# Shaping a nanobody against a bacterial DNA breaking-rejoining protein

The target is a bacterial DNA breaking-rejoining protein, possibly a single domain of it. The binding site combines strands, loops and short helical stretches.

Target sequence: MTRLFLSLVAALLAANTVLADDIRTERVRFHKGASSATVEGRIRGYESVDYLLGAREGQLMNVSMATDNRSNYFNVIAPGKTNEAMFIGSISGNQFEGTLPASGDYKIRVYLMRNAARRDEAAKYRLEMIVN

The binder is a nanobody, and both chains are numbered sequentially, without an antibody numbering scheme.

Starting binder: QVQLVETGGGSVQAGDSLTLSCAASERISSFAALGWYRQVPGKEREPVAALYVSSGYTNYADSVEGRFTISRDNAKNTMYLRMSSLKPEDTAVYYCAAASRPPSPGDETYWGQGTQVTVSS

Predicted complex (target, then binder):
């Protein structure tokens, strides 16, 4: 009798801790000889995904996103930056074109605006990335 | 609690200039980016102009580049959209916007109530 009650308590505690810290990082890799890649993904609530994209200073980067949620955007964060984005989708839209200021790993951070995240909304998106 | 209030909208003729103002209830220097959107009835809002606060970088929609200029005055706590060579296609409700400074993903973006711009041919 006592074993059943302990199992229920443990399961409830485990479920609560998983959702609080779910931030994913995914490396973008081009097919051999390609300069572009496409990723499909999903996020919900406060989830975010950092797509790591290696590039060199002076290259032209294009990033675009199609999504089923109007509150779903992306930011571009240059190598070595933690809190400063060079592109903020919620102000500039879901299309970025820019000449890159540094060599290294760029973070393309996909997220939901906080009002949509608080409502536990979801987004399904398609992200196209081009580096020339 | 951030409040953004647009002023300066109105009716003008094609080729005229118009400057929109957006007064903020918080210091505009504390945001990550400032921007303007517009919406034509029956269409989605579209970005028009953006100003990135730390870098000073600006960008514009292709349809307005060379004609519109985003700027700010930190002392007056106001951002501006200077619109020149206006076309009937620029007729829309214009919204100012501001994005909070991260430290976290999912930045908060605040919007004004909008101001009507009408351009007659």

All structures and binding outcomes here are computed, and none has experimental backing. Each round mutates the baseline, meaning the best design so far.

At the start, the binder's framework, CDR1, CDR2 and part of CDR3 gather around the target's F87 to S92 segment. More of CDR3 reaches the target's S48, R109 and R114, while framework E44 forms a salt bridge with the target's R70.

## CDR1 and the CDR3 loop

Round 1 tries A33D in CDR1, and the binder is predicted to be far looser than the baseline. The original alanine packs against the target's I91, whereas the variant has no reliable pose. A charge beside this hydrophobic side chain is plausibly costly.

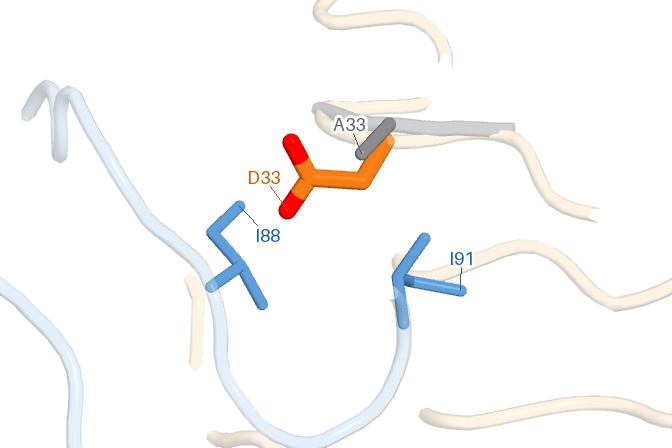
A33D laid onto the earlier pose near target I88 and I91, with the old side chain gray, the new one orange and target residues blue. Here and below, any dashes link polar atoms that lie close in one sampled model; only those that persist from model to model count as bonds in the text.

In round 2, there is reason to expect that A33S+S104R+P105W+D107E makes binding much weaker. In the baseline, A33 meets target I91, S104 hydrogen-bonds to target R114, P105 rests on target S48 and R109, and D107 only grazes the surface. The variant cannot be placed with confidence. Added bulk or an arginine near the target's arginines could be responsible, but no mutation is tested alone.

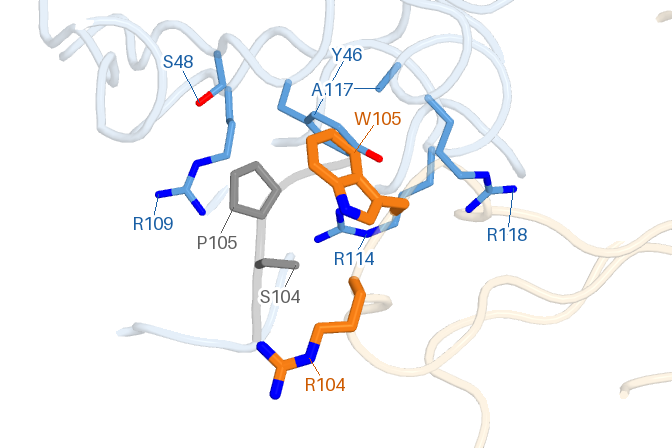
P105W and S104R laid onto the earlier pose, with target Y46, S48, R109, R114, A117 and R118.

With A33F in round 3, the binder is expected to bind far less tightly. Phenylalanine is hydrophobic, yet alanine's contact with target I91 gives way to an uncertain pose. Taken with A33D, this suggests room for only a small side chain.

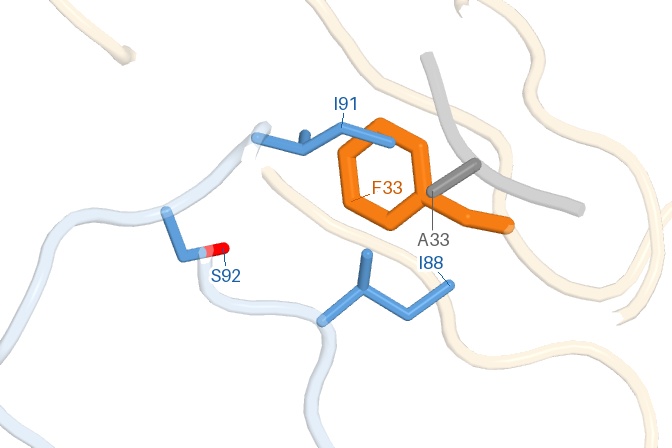
A33F beside target I88, I91 and S92.

Round 4 introduces P102S in CDR3, and the binder is likely tighter than the baseline in the model. Neither residue touches the target steadily, so contacts do not explain the gain. Removing proline's backbone restraint may let the loop settle differently. P102S joins the baseline.

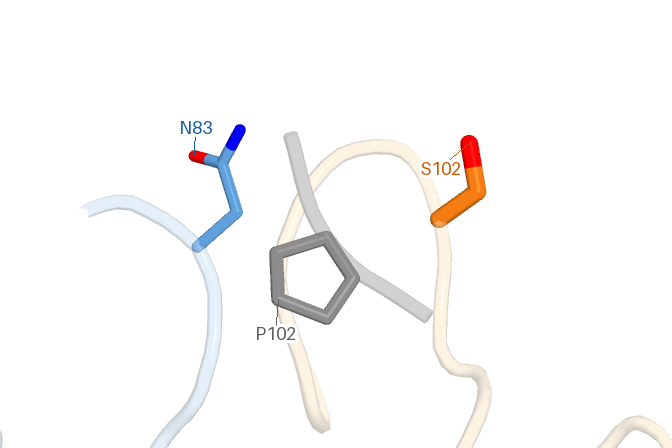
P102S with target N83.

## CDR2 and the residues facing the target's R114

In round 5, there is reason to expect that Y52D+G106A+D107E+E108D weakens binding greatly. In the baseline, Y52 of CDR2 packs on target F87 and I88 and hydrogen-bonds to the I88 backbone and S92. G106 makes only glancing contact. D107 now holds target R114 through a salt bridge and a backbone hydrogen bond, and E108 packs on that arginine. No dependable pose emerges for the variant. Losing the tyrosine is a plausible cause, though this round cannot isolate it.

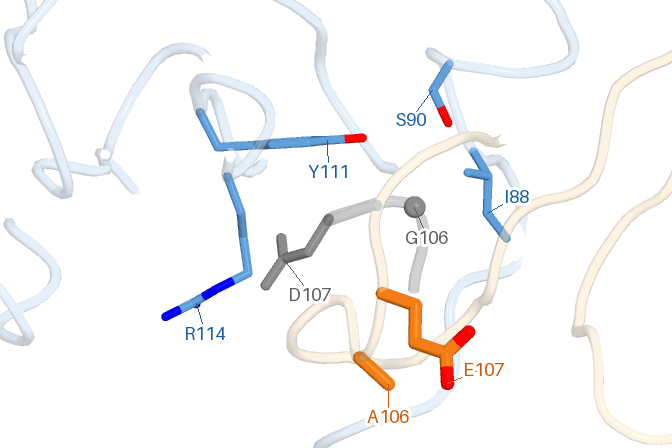
D107E and G106A laid onto the earlier pose, with target I88, S90, Y111 and R114.

With D107G in round 6, the binder is expected to bind about as tightly, so the baseline stays. Glycine gives up aspartate's bonds to target R114 and merely brushes it. The salt bridge seems dispensable, perhaps because pairing the charges barely repays the cost of removing their water.

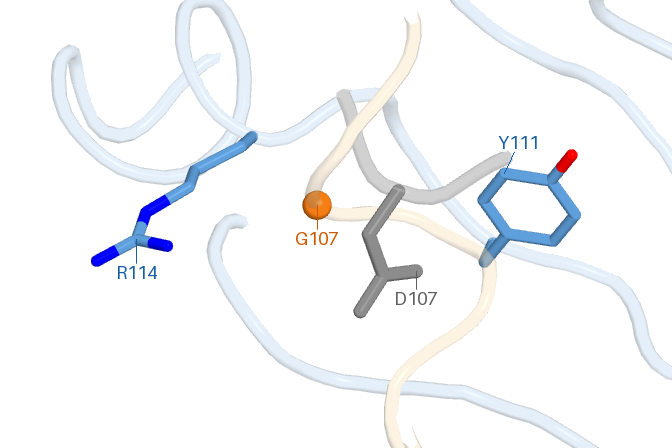
D107G with target Y111 and R114.

Round 7 tests G106L, predicted to be on par with the baseline. Where glycine hardly meets the target, leucine packs on its Y46 and Y111. Meanwhile, binder D107 loses its backbone hydrogen bond to target R114, which may offset the new packing. Glycine is retained.

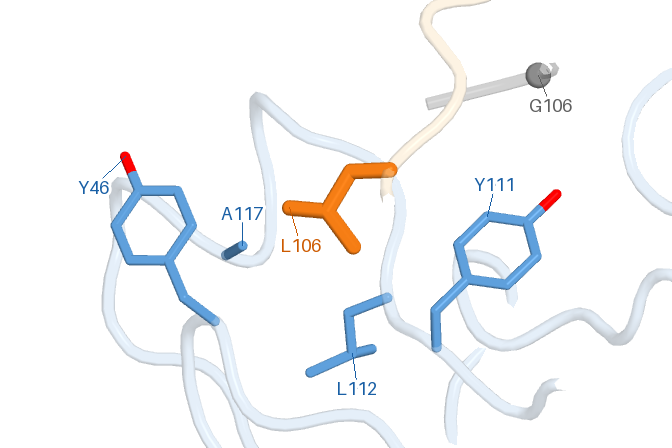
G106L near target Y46, Y111, L112 and A117, with the old binder laid onto the new pose.

In round 8, there is reason to expect that G106A makes binding neither stronger nor weaker. Alanine adds packing against target Y46 and R114, yet the baseline stands. This position evidently accepts a side chain, but extra contact need not bring a predicted gain.

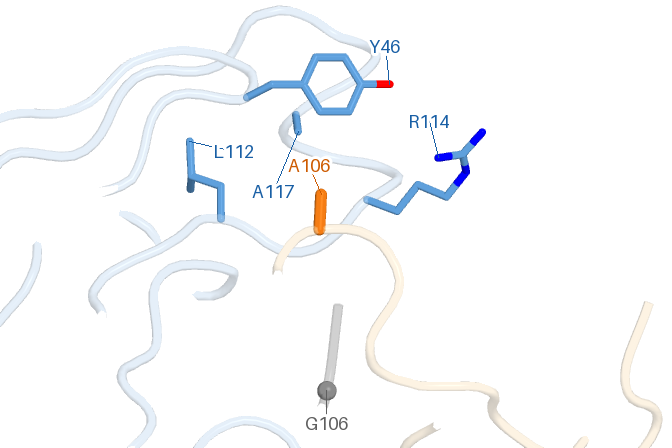
G106A near target Y46, L112, R114 and A117, with the old binder laid onto the new pose.

With Y52V in round 9, the binder is expected to bind much less tightly, and its placement becomes uncertain. Valine is hydrophobic, but it lacks the ring that covers target F87 and I88, and its side chain cannot hydrogen-bond. Hydrophobicity alone appears insufficient here.

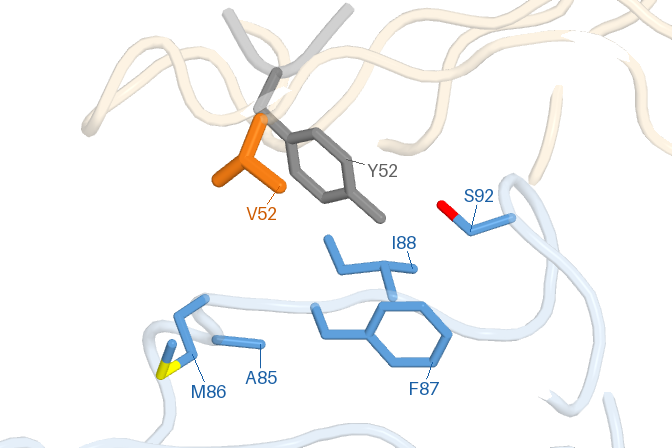
Y52V with target A85, M86, F87, I88 and S92.

## Around the target's I88 and I91

Round 10 makes L34I in CDR1, leaving the modelled binder about level with the baseline. Both leucine and isoleucine only skim target I91, consistent with a conservative swap that matters little to the interface. It is not carried forward.

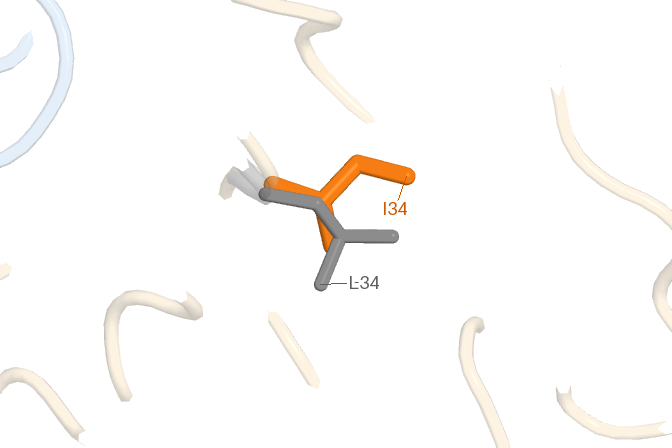
L34I, with no target residue close enough to be drawn.

In round 11, there is reason to expect that A99T+P103N+S104V+D107E, all in CDR3, makes binding much weaker. Position 99 shifts its packing from target I91 to I88. Position 103 leaves target R114 to pack on N83 and bond with its backbone, while 104 remains peripheral.

E107 keeps the backbone bond to target R114 but trades the salt bridge for a hydrogen bond to N75 and packing on Y111. Binder G106 also gains a backbone bond to target R114. These new bonds do not rescue the design. Lost packing on I91 may matter, but the contacts leave the cause unsettled.

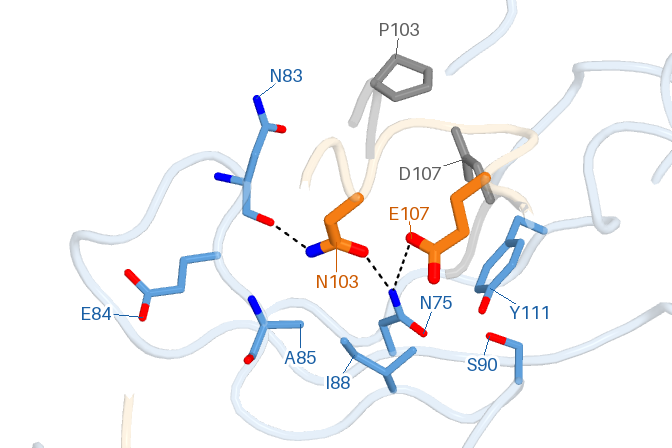
D107E and P103N with target N75, N83, E84, A85, I88, S90 and Y111.

With Y52S in round 12, the binder is expected to bind far less tightly and has no trustworthy pose. Serine retains a hydroxyl but lacks tyrosine's reach and its flat surface against target F87 and I88. Together with Y52V, this suggests that the site needs the large ring, possibly with its hydroxyl too.

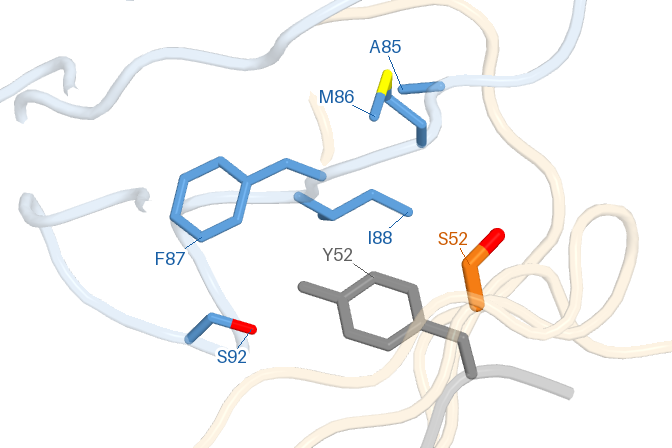
Y52S with target A85, M86, F87, I88 and S92.

Round 13 combines S29D+A97V+P103Y+D107Y, and the binder is predicted to be tighter than the baseline. Position 29 in CDR1 makes no lasting contact before or after. In CDR3, V97 packs on target I91, which alanine scarcely reached, while Y103 touches target R114 more lightly than proline did.

Y107 leaves target R114 to pack on A85 and I88 and hydrogen-bond to the backbone of N83 and A85. Fuller coverage of the two isoleucines is a reasonable explanation, although no single mutation can take the credit. All four enter the baseline.

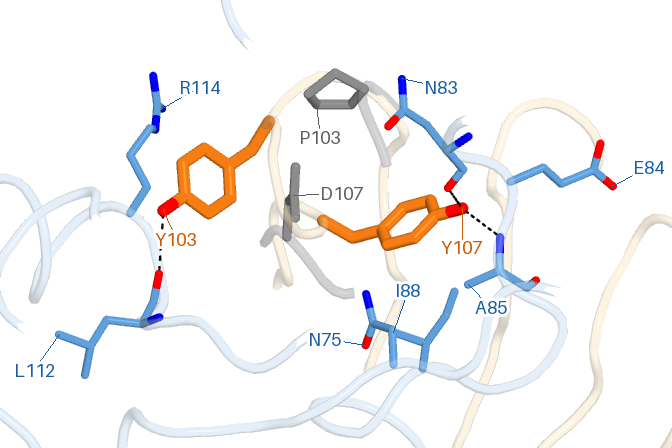
D107Y and P103Y with target N75, N83, E84, A85, I88, L112 and R114.

## CDR3 and the target's strands

In round 14, there is reason to expect that P105H makes binding weaker. Proline packs on target S48, whereas histidine sits loosely near Y46, S48, R109 and Y111. Binder N59 gains a hydrogen bond to target S92, apparently too little to compensate.

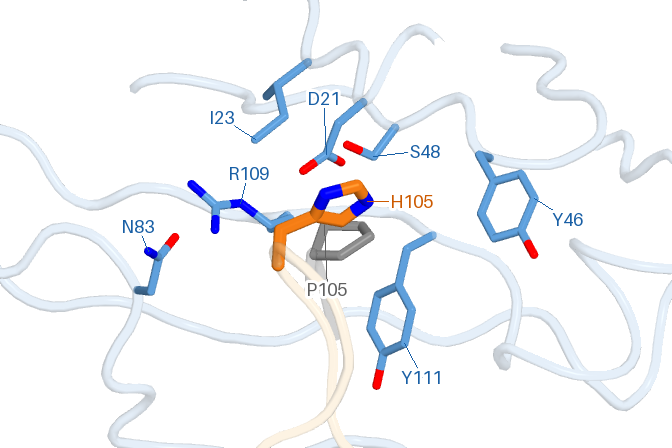
P105H with target D21, I23, Y46, S48, N83, R109 and Y111.

With P105M in round 15, the binder is expected to bind less tightly. Methionine exchanges the S48 contact for packing on target I23 and a backbone hydrogen bond to target R109. Since both replacements fall short, proline's compact fit or its restraint on the loop may be what counts. P105 stays.

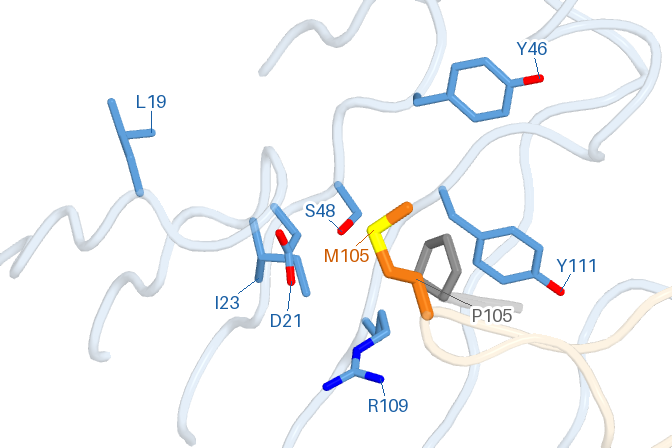
P105M with target L19, D21, I23, Y46, S48, R109 and Y111.

Round 16 tries V97L+Y107K+E108L+T109S, and the binder is likely far looser than the baseline in the model, with no convincing pose. The mutations enlarge the side chain against target I91, remove the ring on A85 and I88, and eliminate E108's salt bridge to R114. They also trim T109, which packs on and hydrogen-bonds to target S90. Any of these changes could contribute.

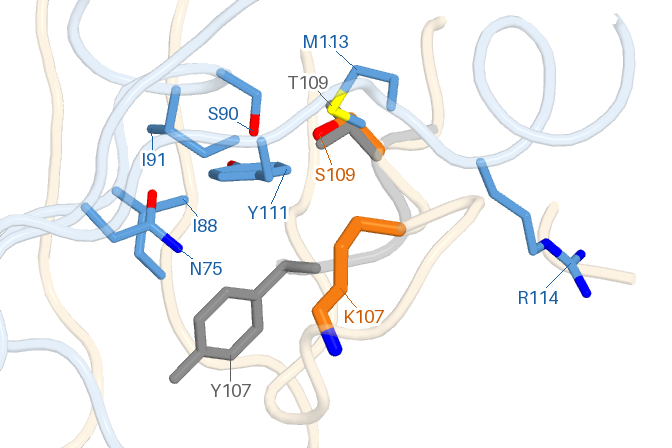
Y107K and T109S laid onto the earlier pose, with target N75, I88, S90, I91, Y111, M113 and R114.

In round 17, there is reason to expect that G106F makes binding stronger. Glycine only grazes target N75 and Y111, while phenylalanine packs on S48, R109 and Y111. Binder S102 gains a backbone bond to target R114, and P105 gains packing on target I23 and a backbone bond to R109.

A broad ring may suit these arginine and tyrosine surfaces and help seat the loop. Leucine and alanine brought no predicted gain here, but they were tried on an earlier baseline, so the comparison is imperfect. G106F is kept.

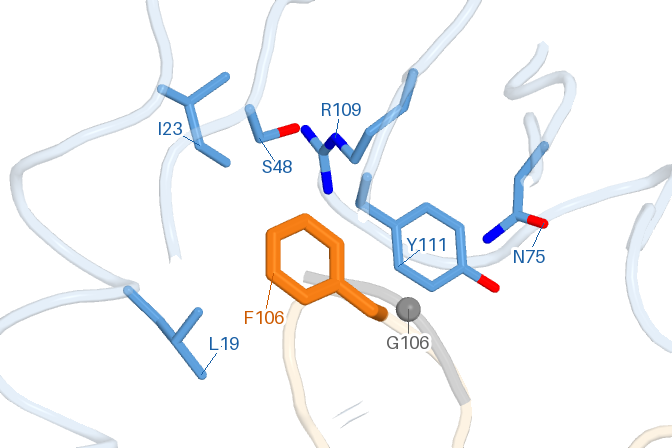
G106F with target L19, I23, S48, N75, R109 and Y111.

## What the target wants from a binder

The best design carries S29D+A97V+P102S+P103Y+G106F+D107Y. It has a confidently modelled interface and is predicted to bind far better than the starting nanobody.

Final binder: QVQLVETGGGSVQAGDSLTLSCAASERIDSFAALGWYRQVPGKEREPVAALYVSSGYTNYADSVEGRFTISRDNAKNTMYLRMSSLKPEDTAVYYCVAASRSYSPFYETYWGQGTQVTVSS

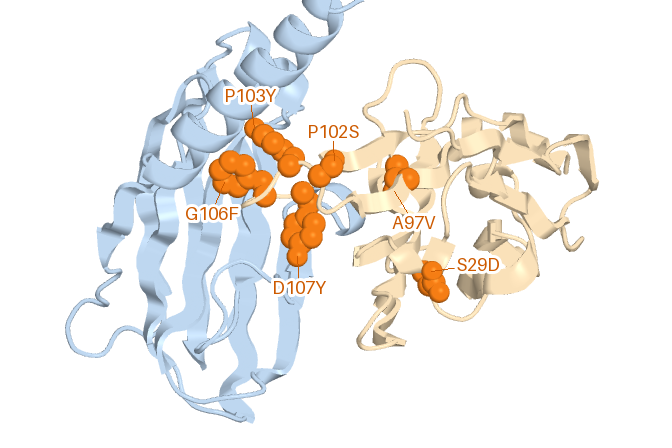
The final complex, with the target pale blue, the binder pale orange and side chains that differ from the start as orange spheres.

The predictions favor close hydrophobic packing around the target's I88 and I91. That means a small alanine at binder position 33 and tyrosine at 52, supported in the final model by Y37, V97 and A99. Hydrogen bonds from binder Y37 and T109 to target S90, and from Y52 and N59 to target S92, border this patch.

In CDR3, they favor serine at 102, proline at 105 and phenylalanine at 106, the last lying against the target's S48, R109 and Y111. Two tyrosines, introduced within one set of mutations, extend the surface: Y107 covers target A85 and I88, and Y103 now packs on target Y46, Y111, M113 and R114. Salt bridges from binder E44 to target R70 and E108 to target R114 persist, though neither is tested alone.

The predictions argue against charge or bulk at binder position 33, shrinking Y52, and replacing P105 with histidine or methionine. They also give little reason to preserve an acid at 107, or to assume that an added contact means a better binder.